The target is a dockerin type I domain-containing protein from Ruminococcus flavefaciens, and the binder is a helical miniprotein of 75 residues. Every structure and outcome described here comes from computational prediction, and no binding has been measured.

Target sequence: PINYTNYYYERTHEFLERQKIDNTLKKYITGENALGDVDNSGAVNAIDASLVLDYYSRASTGQSESFDDAQKKAADADKNGSINAVDASLILSYYVYTSTANGTVEPFETFINS

Starting binder sequence: SILKEMIEKFKKEPPSKEDLENLVKIIKEYVKELKERIEAYKKLGKNNKKAIKFLEESLKDWNADIKEIEKIINQ

The two are predicted to dock like this:
């Protein structure tokens, strides 16, 4: 019998790889990071959430912030003007979603609006 | 996909050769990974043929994009 688990895994993985390249192109062409892609890796994952939490900790304690404007815009996942633990939670939720998906996945911006 | 749309724009207004070469490098690294996964699935047996077919179609599509970008680099 056909192994559909590997087929669905490869579909999800291919979709995420296309997303990574698309996000990289967005940065090269426009100078903007894709929403949630704080480190400009092309992926929206746990590293991005960690960067958001580090930023929030620094900003909350009066330390210097390290984000440029593109990073700040990408870090504000819910687009409410504040970069905080809610944004990191949204990014982590997406990472879990993409890690457990079986097939096509939604882009991050679509995921958070649904 | 954004890539295919941008390739069409690149034909009219090419970015720097360096930017195009970096893009090709990124895609080639993924193509190498796809080839390795296809070979691994082939060793596992025939019940993975749907995954293999999907990956082979993906590989063909990525290689076509590389060729289009390389044409722009060499013009």
């Amino acid at each position: 019998p056909i192994n559909y688990t590997n087929y669905y895994y490869e579909r999800t993985h291919e979709f995420l790889e296309r997303q990574k390249i698309d996000n990289t192109l967005k940065k090269y062409i426009t100078g903007e990071n894709a929403l949630g892609d704080v480190d400009n890796s092309g992926a929206v994952n746990a590293i991005d959430a960690s960067l958001v939490l580090d930023y929030y900790s620094r900003a909350s304690t009066g330390q210097s912030e390290s984000f440029d404007d593109a990073q700040k815009k990408a870090a504000d996942a819910d687009k409410n003007g504040s970069i905080n633990a809610v944004d990191a939670s949204l990014i982590l939720s997406y990472y879990v979603y993409t890690s457990t998906a079986n097939g096509t996945v939604e882009p991050f911006e679509t995921f958070i609006n649904s | 996909s954004i890539l295919k749309e941008m390739i069409e724009k690149f034909k009219k207004e090419p970015p720097s050769k360096e930017d195009l070469e970096n893009l090709v490098k990124i895609i080639k690294e993924y193509v190498k990974e796809l080839k390795e996964r296809i070979e691994a699935y082939k060793k596992l047996g025939k019940n993975n043929k749907k995954a293999i077919k999907f990956l082979e179609e993906s590989l063909k599509d990525w290689n076509a994009d590389i060729k289009e970008i390389e044409k722009i680099i060499n013009q």

The site is a largely helical stretch at the target's N-terminus, running from Pro1 to Thr30. Ile2, Tyr4 and Tyr7 offer nonpolar surface at one end, as do Ile21, Leu25, Tyr28 and Ile29 at the other. Between them lies a charged band that includes Glu10, Glu14, Glu17 and Arg18. Each variant edits the reference, the best design up to that point, and is compared with it.

## Variant 1: positions 2, 26, 41 and 62

Together, Ile2Asn, Ile26Phe, Tyr41Asn and Trp62Glu leave predicted affinity about level, and the starting design remains the reference. Binder Asn2 loses contact with target Leu25, while Phe26 settles against target Ile21 and Asn41 hydrogen-bonds to target Asn6 and Glu10. Binder Glu62 gives up the tryptophan's packing and sits near the like-charged target Glu14, but forms a salt bridge with target Arg18. Gains and losses may cancel.

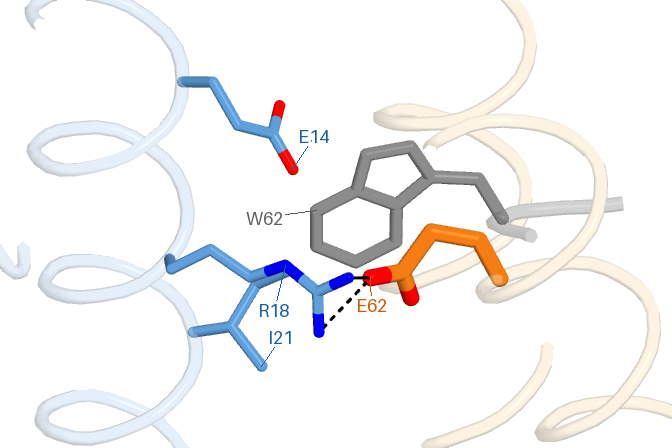
Trp62Glu beside target Glu14, Arg18 and Ile21, with the old side chain gray, the new one orange and target residues blue. These views use one predicted model apiece and draw its polar contacts as dashes; the text counts only contacts that most of the models share.

## Variant 2: position 47

Asn47Asp makes no appreciable difference to predicted binding and is not kept. This binder loop residue hydrogen-bonds to target Asn3 backbone to backbone, which either side chain allows.

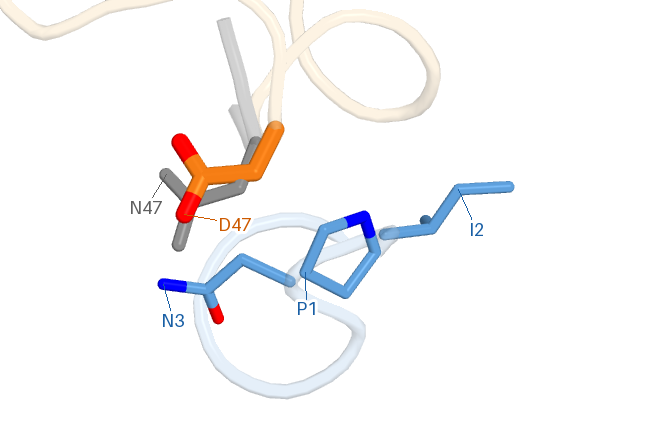
Asn47Asp near target Pro1, Ile2 and Asn3.

## Variant 3: positions 2, 41, 47 and 62

With Ile2Asp, Tyr41His, Asn47Ile and Trp62Glu, the design is predicted to bind far worse. The complex cannot be modelled reliably, so the new contacts are unknown. Binder Ile2 rests on target Asp22 in the reference, and an aspartate there could be repelled, though any of the edits may contribute.

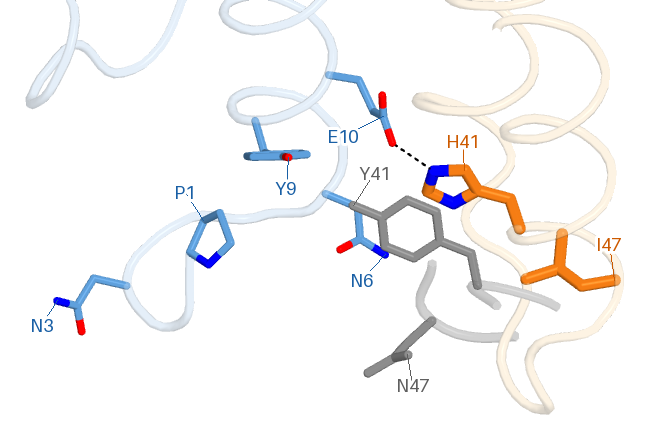
Tyr41His and Asn47Ile near target Asn3, Asn6 and Glu10.

## Variant 4: positions 2, 27, 30 and 55

Predicted affinity falls sharply with Ile2Met, Ile27Met, Tyr30Glu and Leu55Glu, and no dependable binding mode emerges. In the reference, binder Tyr30 meets target Glu14 and Glu17, and binder Leu55 lies on target Glu10. Both new glutamates would therefore face acids, a plausible but unisolated cause.

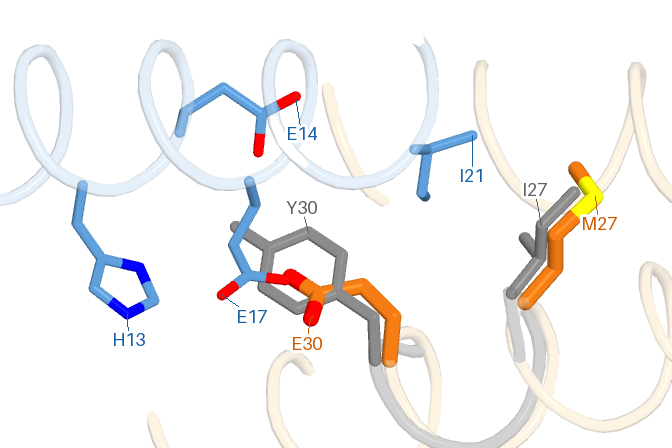
Tyr30Glu and Ile27Met, overlaid on the reference pose, near target Glu14, Glu17 and Ile21.

## Variant 5: position 2

Ile2Tyr is predicted to bind better and becomes the reference. In the binder's first helix, the tyrosine keeps the isoleucine's backbone hydrogen bond to target Asp22 and its packing against Asp22 and Leu25, and also reaches target Lys26. An aromatic ring lying along the nonpolar part of a lysine may account for the gain.

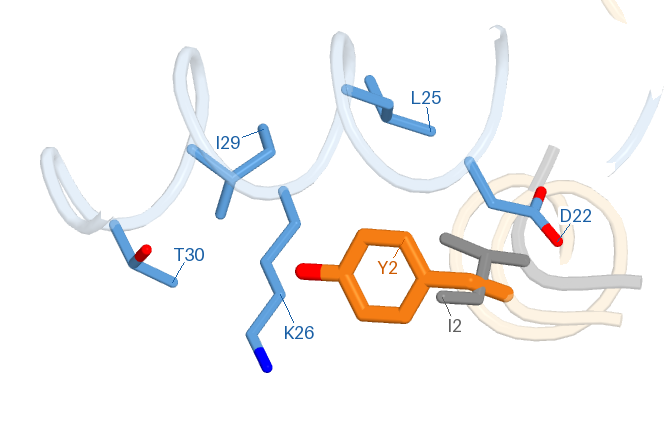
Ile2Tyr beside target Asp22, Leu25 and Lys26.

## Variant 6: positions 23, 41, 50 and 54

Leu23Ala, Tyr41Asp, Lys50Asp and Phe54Tyr together raise predicted affinity, and all are carried forward. Binder Asp41 hydrogen-bonds to target Asn6, though it sits near the like-charged Glu10. Binder Asp50 keeps target Tyr7 but loses Ile2 and Tyr4, and binder Tyr54 keeps target Tyr7, Arg11 and Glu14 but loses Glu10.

Binder position 23 only grazes target Leu25 either way, while binder Ile26 and Ile27 replace Tyr2 and Leu3 against that residue. These mixed changes do not single out a cause.

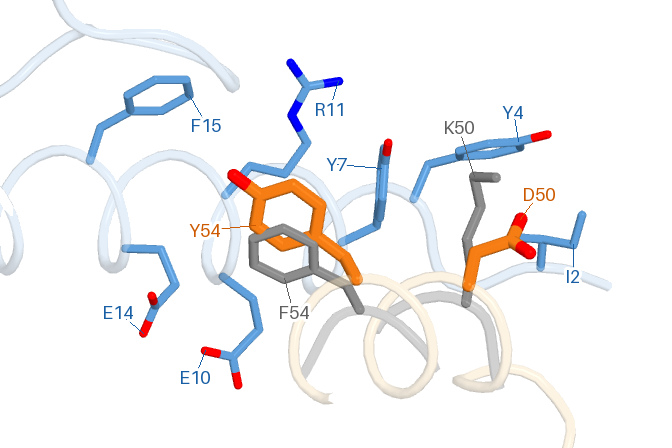
Phe54Tyr and Lys50Asp near target Ile2, Tyr4, Tyr7, Arg11 and Glu14.

## Variant 7: positions 30 and 48

The pairing of Tyr30Phe with Asn48Asp is predicted to bind far worse, and its placement on the target is uncertain. Phenylalanine lacks the hydroxyl through which binder Tyr30 can hydrogen-bond to target Glu14. Binder Asp48 adds charge where the asparagine bonded to target Asn6. Either change could be responsible.

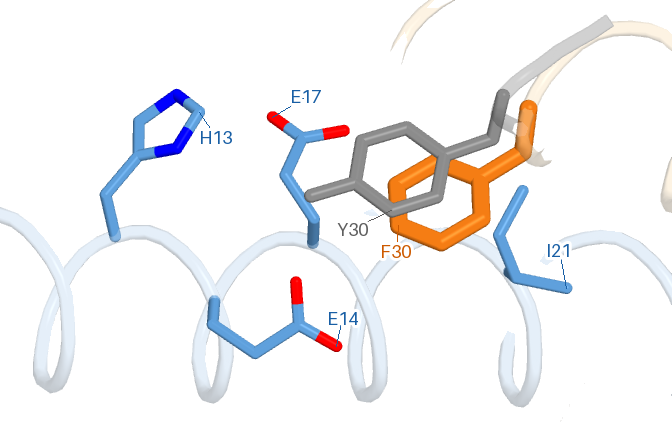
Tyr30Phe near target His13, Glu14 and Glu17.

## Variant 8: position 30

Tyr30Asp alone causes a large fall in predicted affinity, leaving no trustworthy model of the complex. It removes a binder ring that lies across target Glu14 and Glu17 and hydrogen-bonds to Glu14. A short acid probably cannot fill that space and would be repelled by both glutamates.

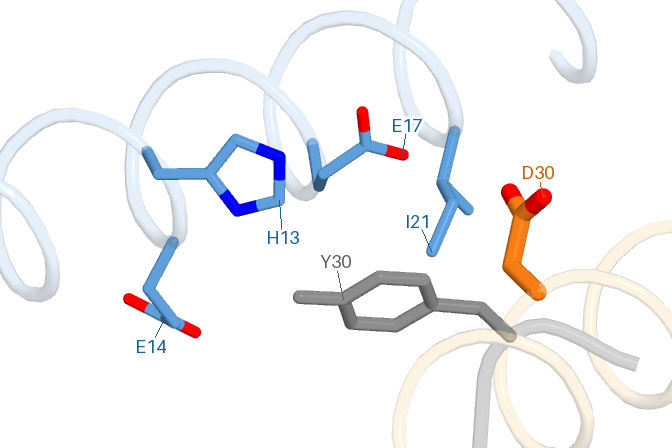
Tyr30Asp near target His13, Glu14 and Glu17.

## Variant 9: positions 19 and 41

Predicted affinity falls with Asp19Phe and Asp41Lys, so neither is kept. Binder Phe19 extends the aspartate's contact with target Tyr28 to Ile29, and binder Lys41 turns a like-charge pairing with target Glu10 into a salt bridge. Binder Met6 and Ile27 lose target Leu25, but Tyr2 and Leu3 regain it. The contacts offer no clear explanation.

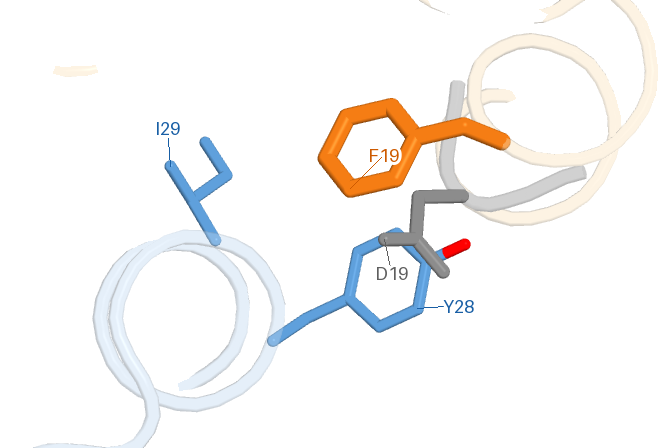
Asp19Phe beside target Tyr28 and Ile29.

## Variant 10: positions 50 and 58

Combining Asp50Leu with Ser58His in the binder's third helix gives a new reference that is predicted to bind better. Binder Leu50 covers target Ile2, Tyr4 and Tyr7, where the aspartate reached only Tyr7, and binder Lys49 now touches target Ile2. Binder His58 keeps the serine's hydrogen bond and packing with target Glu14. Burying the nonpolar patch is a likely contribution, although neither edit is tested alone.

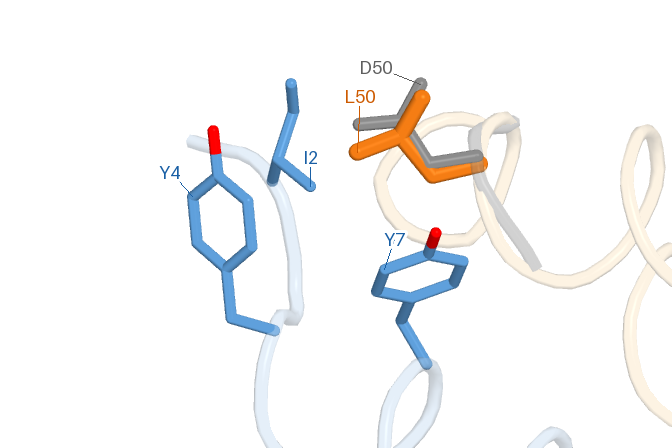
Asp50Leu beside target Ile2, Tyr4 and Tyr7.

## Variant 11: positions 2, 10, 18 and 55

Tyr2Lys, Phe10His, Glu18Asn and Leu55Asp lower predicted affinity greatly, with no reliable arrangement of the two chains. Binder Lys2 would lie near target Lys26 and binder Asp55 near target Glu10, both like-charge pairings. Binder His10 makes the contact with target Ile29 more polar, whereas binder Glu18 had only brushed target Tyr28. Their separate effects are unknown.

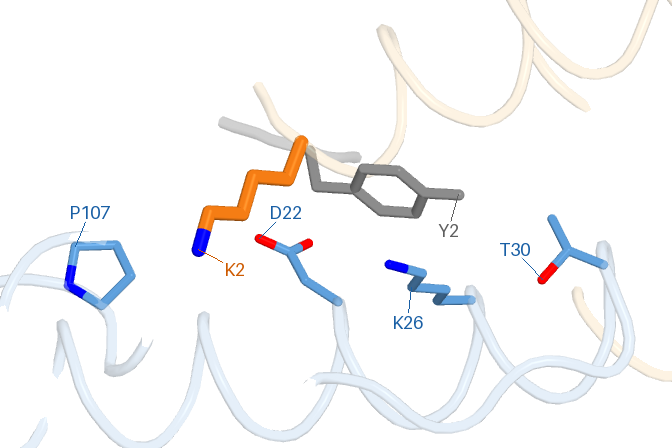
Tyr2Lys near target Asp22, Lys26 and Thr30.

## Variant 12: position 47

On the current reference, Asn47Asp leaves predicted affinity essentially unchanged and is set aside. As in variant 2, the binder's backbone hydrogen bond to target Asn3 persists.

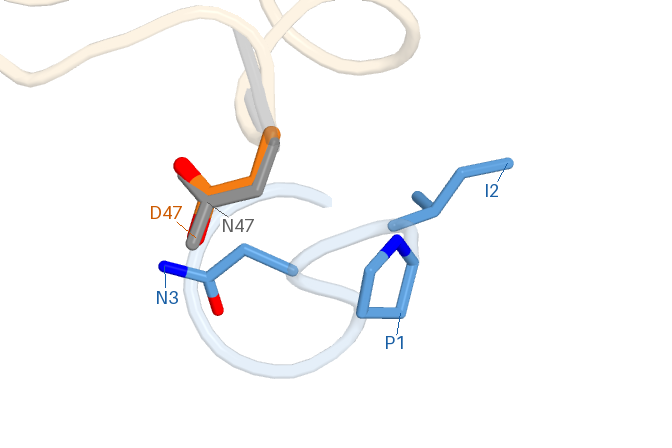
Asn47Asp beside target Pro1, Ile2 and Asn3.

## Variant 13: position 41

Restoring the starting residue with Asp41Tyr gives a design predicted to bind worse. The tyrosine packs against target Asn6 and Glu10 and hydrogen-bonds to Glu10, but the aspartate's bond to Asn6 is gone, and binder Ala51 loses target Tyr7 and Glu10. The bulkier side chain may disturb the nearby fit. This comparison favors aspartate despite its acidic neighbor.

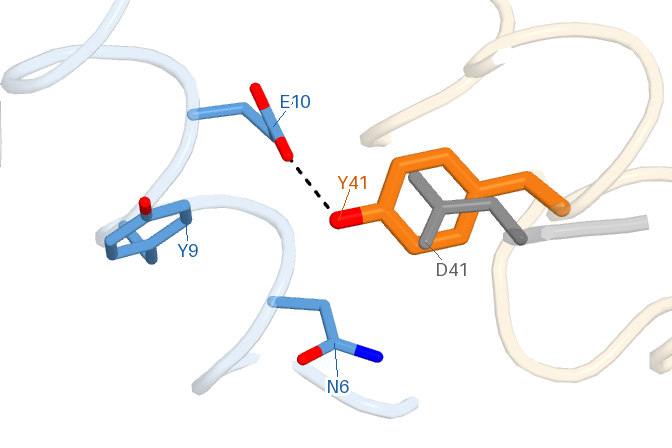
Asp41Tyr beside target Asn6, Tyr9 and Glu10.

## Variant 14: positions 23 and 41

When Ala23Leu accompanies Asp41Tyr, predicted affinity falls and the reference stands. Binder Tyr41 makes the same contacts as in variant 13, and Leu23, like the alanine, only skims target Leu25. Binder Asn22 also loses target Tyr28. Since Asp41Tyr is unfavorable alone, the leucine's effect is unclear.

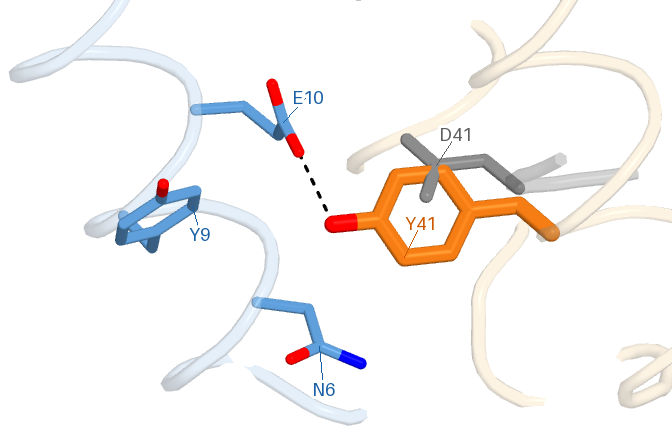
Asp41Tyr near target Asn6, Tyr9 and Glu10.

## Variant 15: position 51

Ala51Val is predicted to bind worse and is dropped. Both binder side chains pack against target Tyr7 and Glu10, but with valine, binder Lys49 loses target Ile2. The branched side chain may be too large for this close approach of the helices.

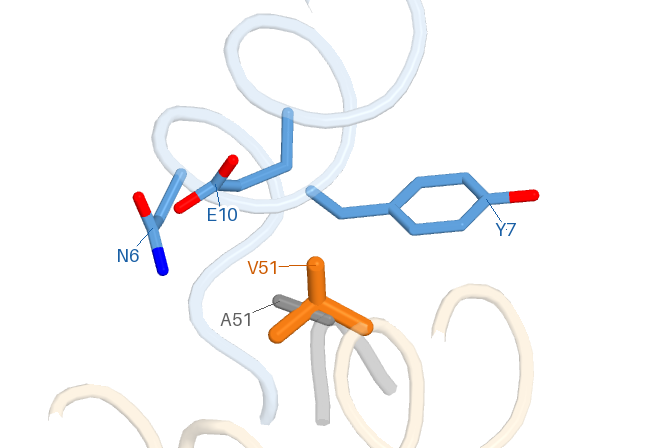
Ala51Val beside target Asn6, Tyr7 and Glu10.

## Variant 16: positions 3, 18, 27 and 47

A steep drop in predicted affinity follows Leu3Ile, Glu18Asn, Ile27Val and Asn47Phe, and the bound geometry is unresolved. In the reference, binder Leu3 and Asn47 make backbone hydrogen bonds to target Asp22 and Asn3, respectively, and binder Ile27 packs against target Leu25. The edits could disturb these contacts or the binder's fold, but none is isolated.

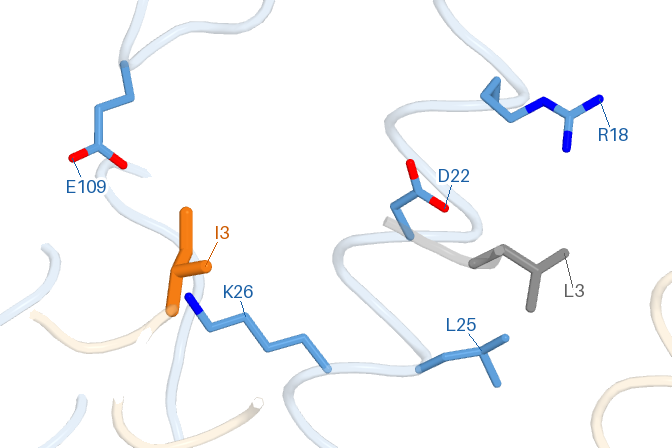
Leu3Ile, overlaid on the reference pose, near target Arg18, Asp22 and Leu25.

## Variant 17: position 62

Trp62Gln is predicted to bind far worse. The binder's tryptophan hydrogen-bonds to target Glu14 and packs against Arg18 and Ile21, whereas glutamine only hydrogen-bonds to Arg18. Binder Tyr2 and Leu3 also lose their backbone bonds to target Asp22.

The ring probably helps seat the binder. Glutamate at this position was tolerated in variant 1, perhaps because its salt bridge or the accompanying edits compensated.

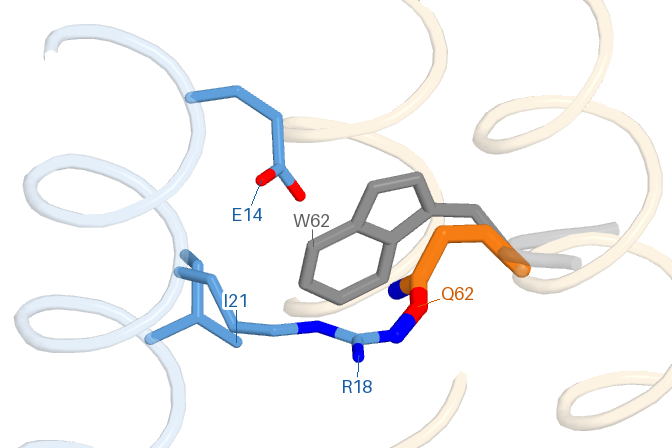
Trp62Gln beside target Glu14, Arg18 and Ile21.

## Variant 18: position 34

With Leu34Val, predicted affinity falls steeply and no convincing complex is obtained. Binder Leu34 has only marginal contact with target Glu14, so the interface does not explain this. Valine is shorter and less favorable in helices, and may destabilize the binder's second helix or its core.

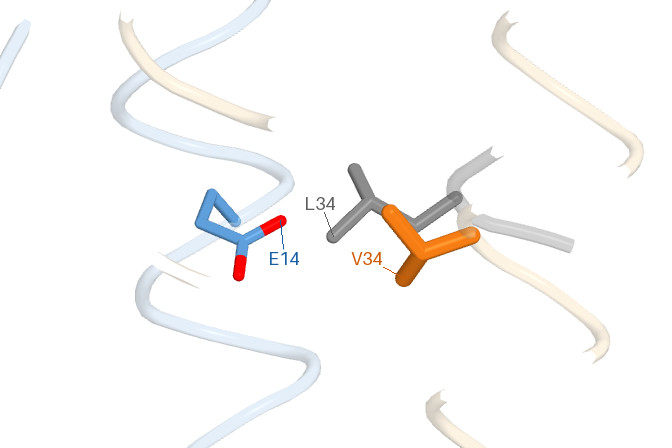
Leu34Val near target Glu14.

## What the target favors

The best design is variant 10, which is predicted to bind far better than the start and has a confidently modelled interface. Its net edits are Ile2Tyr, Leu23Ala, Tyr41Asp, Lys50Leu, Phe54Tyr and Ser58His.

Final binder sequence: SYLKEMIEKFKKEPPSKEDLENAVKIIKEYVKELKERIEADKKLGKNNKLAIKYLEEHLKDWNADIKEIEKIINQ

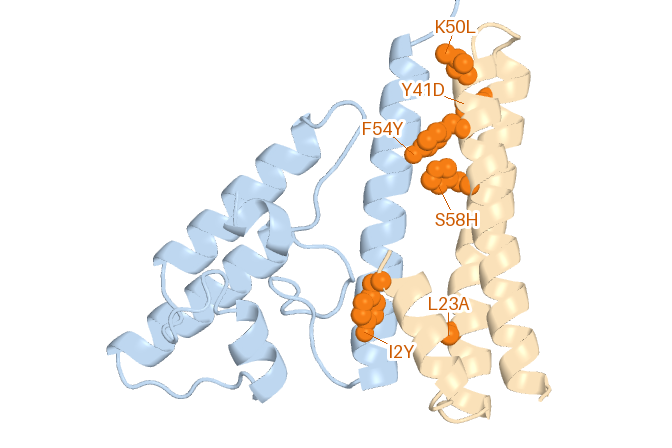
The final complex, with the target pale blue, the binder pale orange and side chains that differ from the start as orange spheres.

The predictions favor large aromatic side chains able to hydrogen-bond along the target's charged band: binder Tyr30 over target Glu14 and Glu17, and binder Trp62 over target Glu14, Arg18 and Ile21. In the best design, binder Arg37 forms a salt bridge with target Glu10, and binder Asp61 and Asp65 do so with target Arg18, though these positions are untested.

At one end, the predictions favor tyrosine at binder position 2, against target Asp22 and Lys26. At the other, they favor aspartate over tyrosine at binder position 41, beside target Asn6, and a small alanine at position 51. Binder Leu50 on the target's nonpolar patch, along with Ala23, Tyr54 and His58, is supported only in combination with other edits.

The predictions argue against an acid at binder position 30, glutamine at 62 and valine at 34 or 51. Acids at binder position 55, facing target Glu10, are also suspect, although they appear only alongside other edits.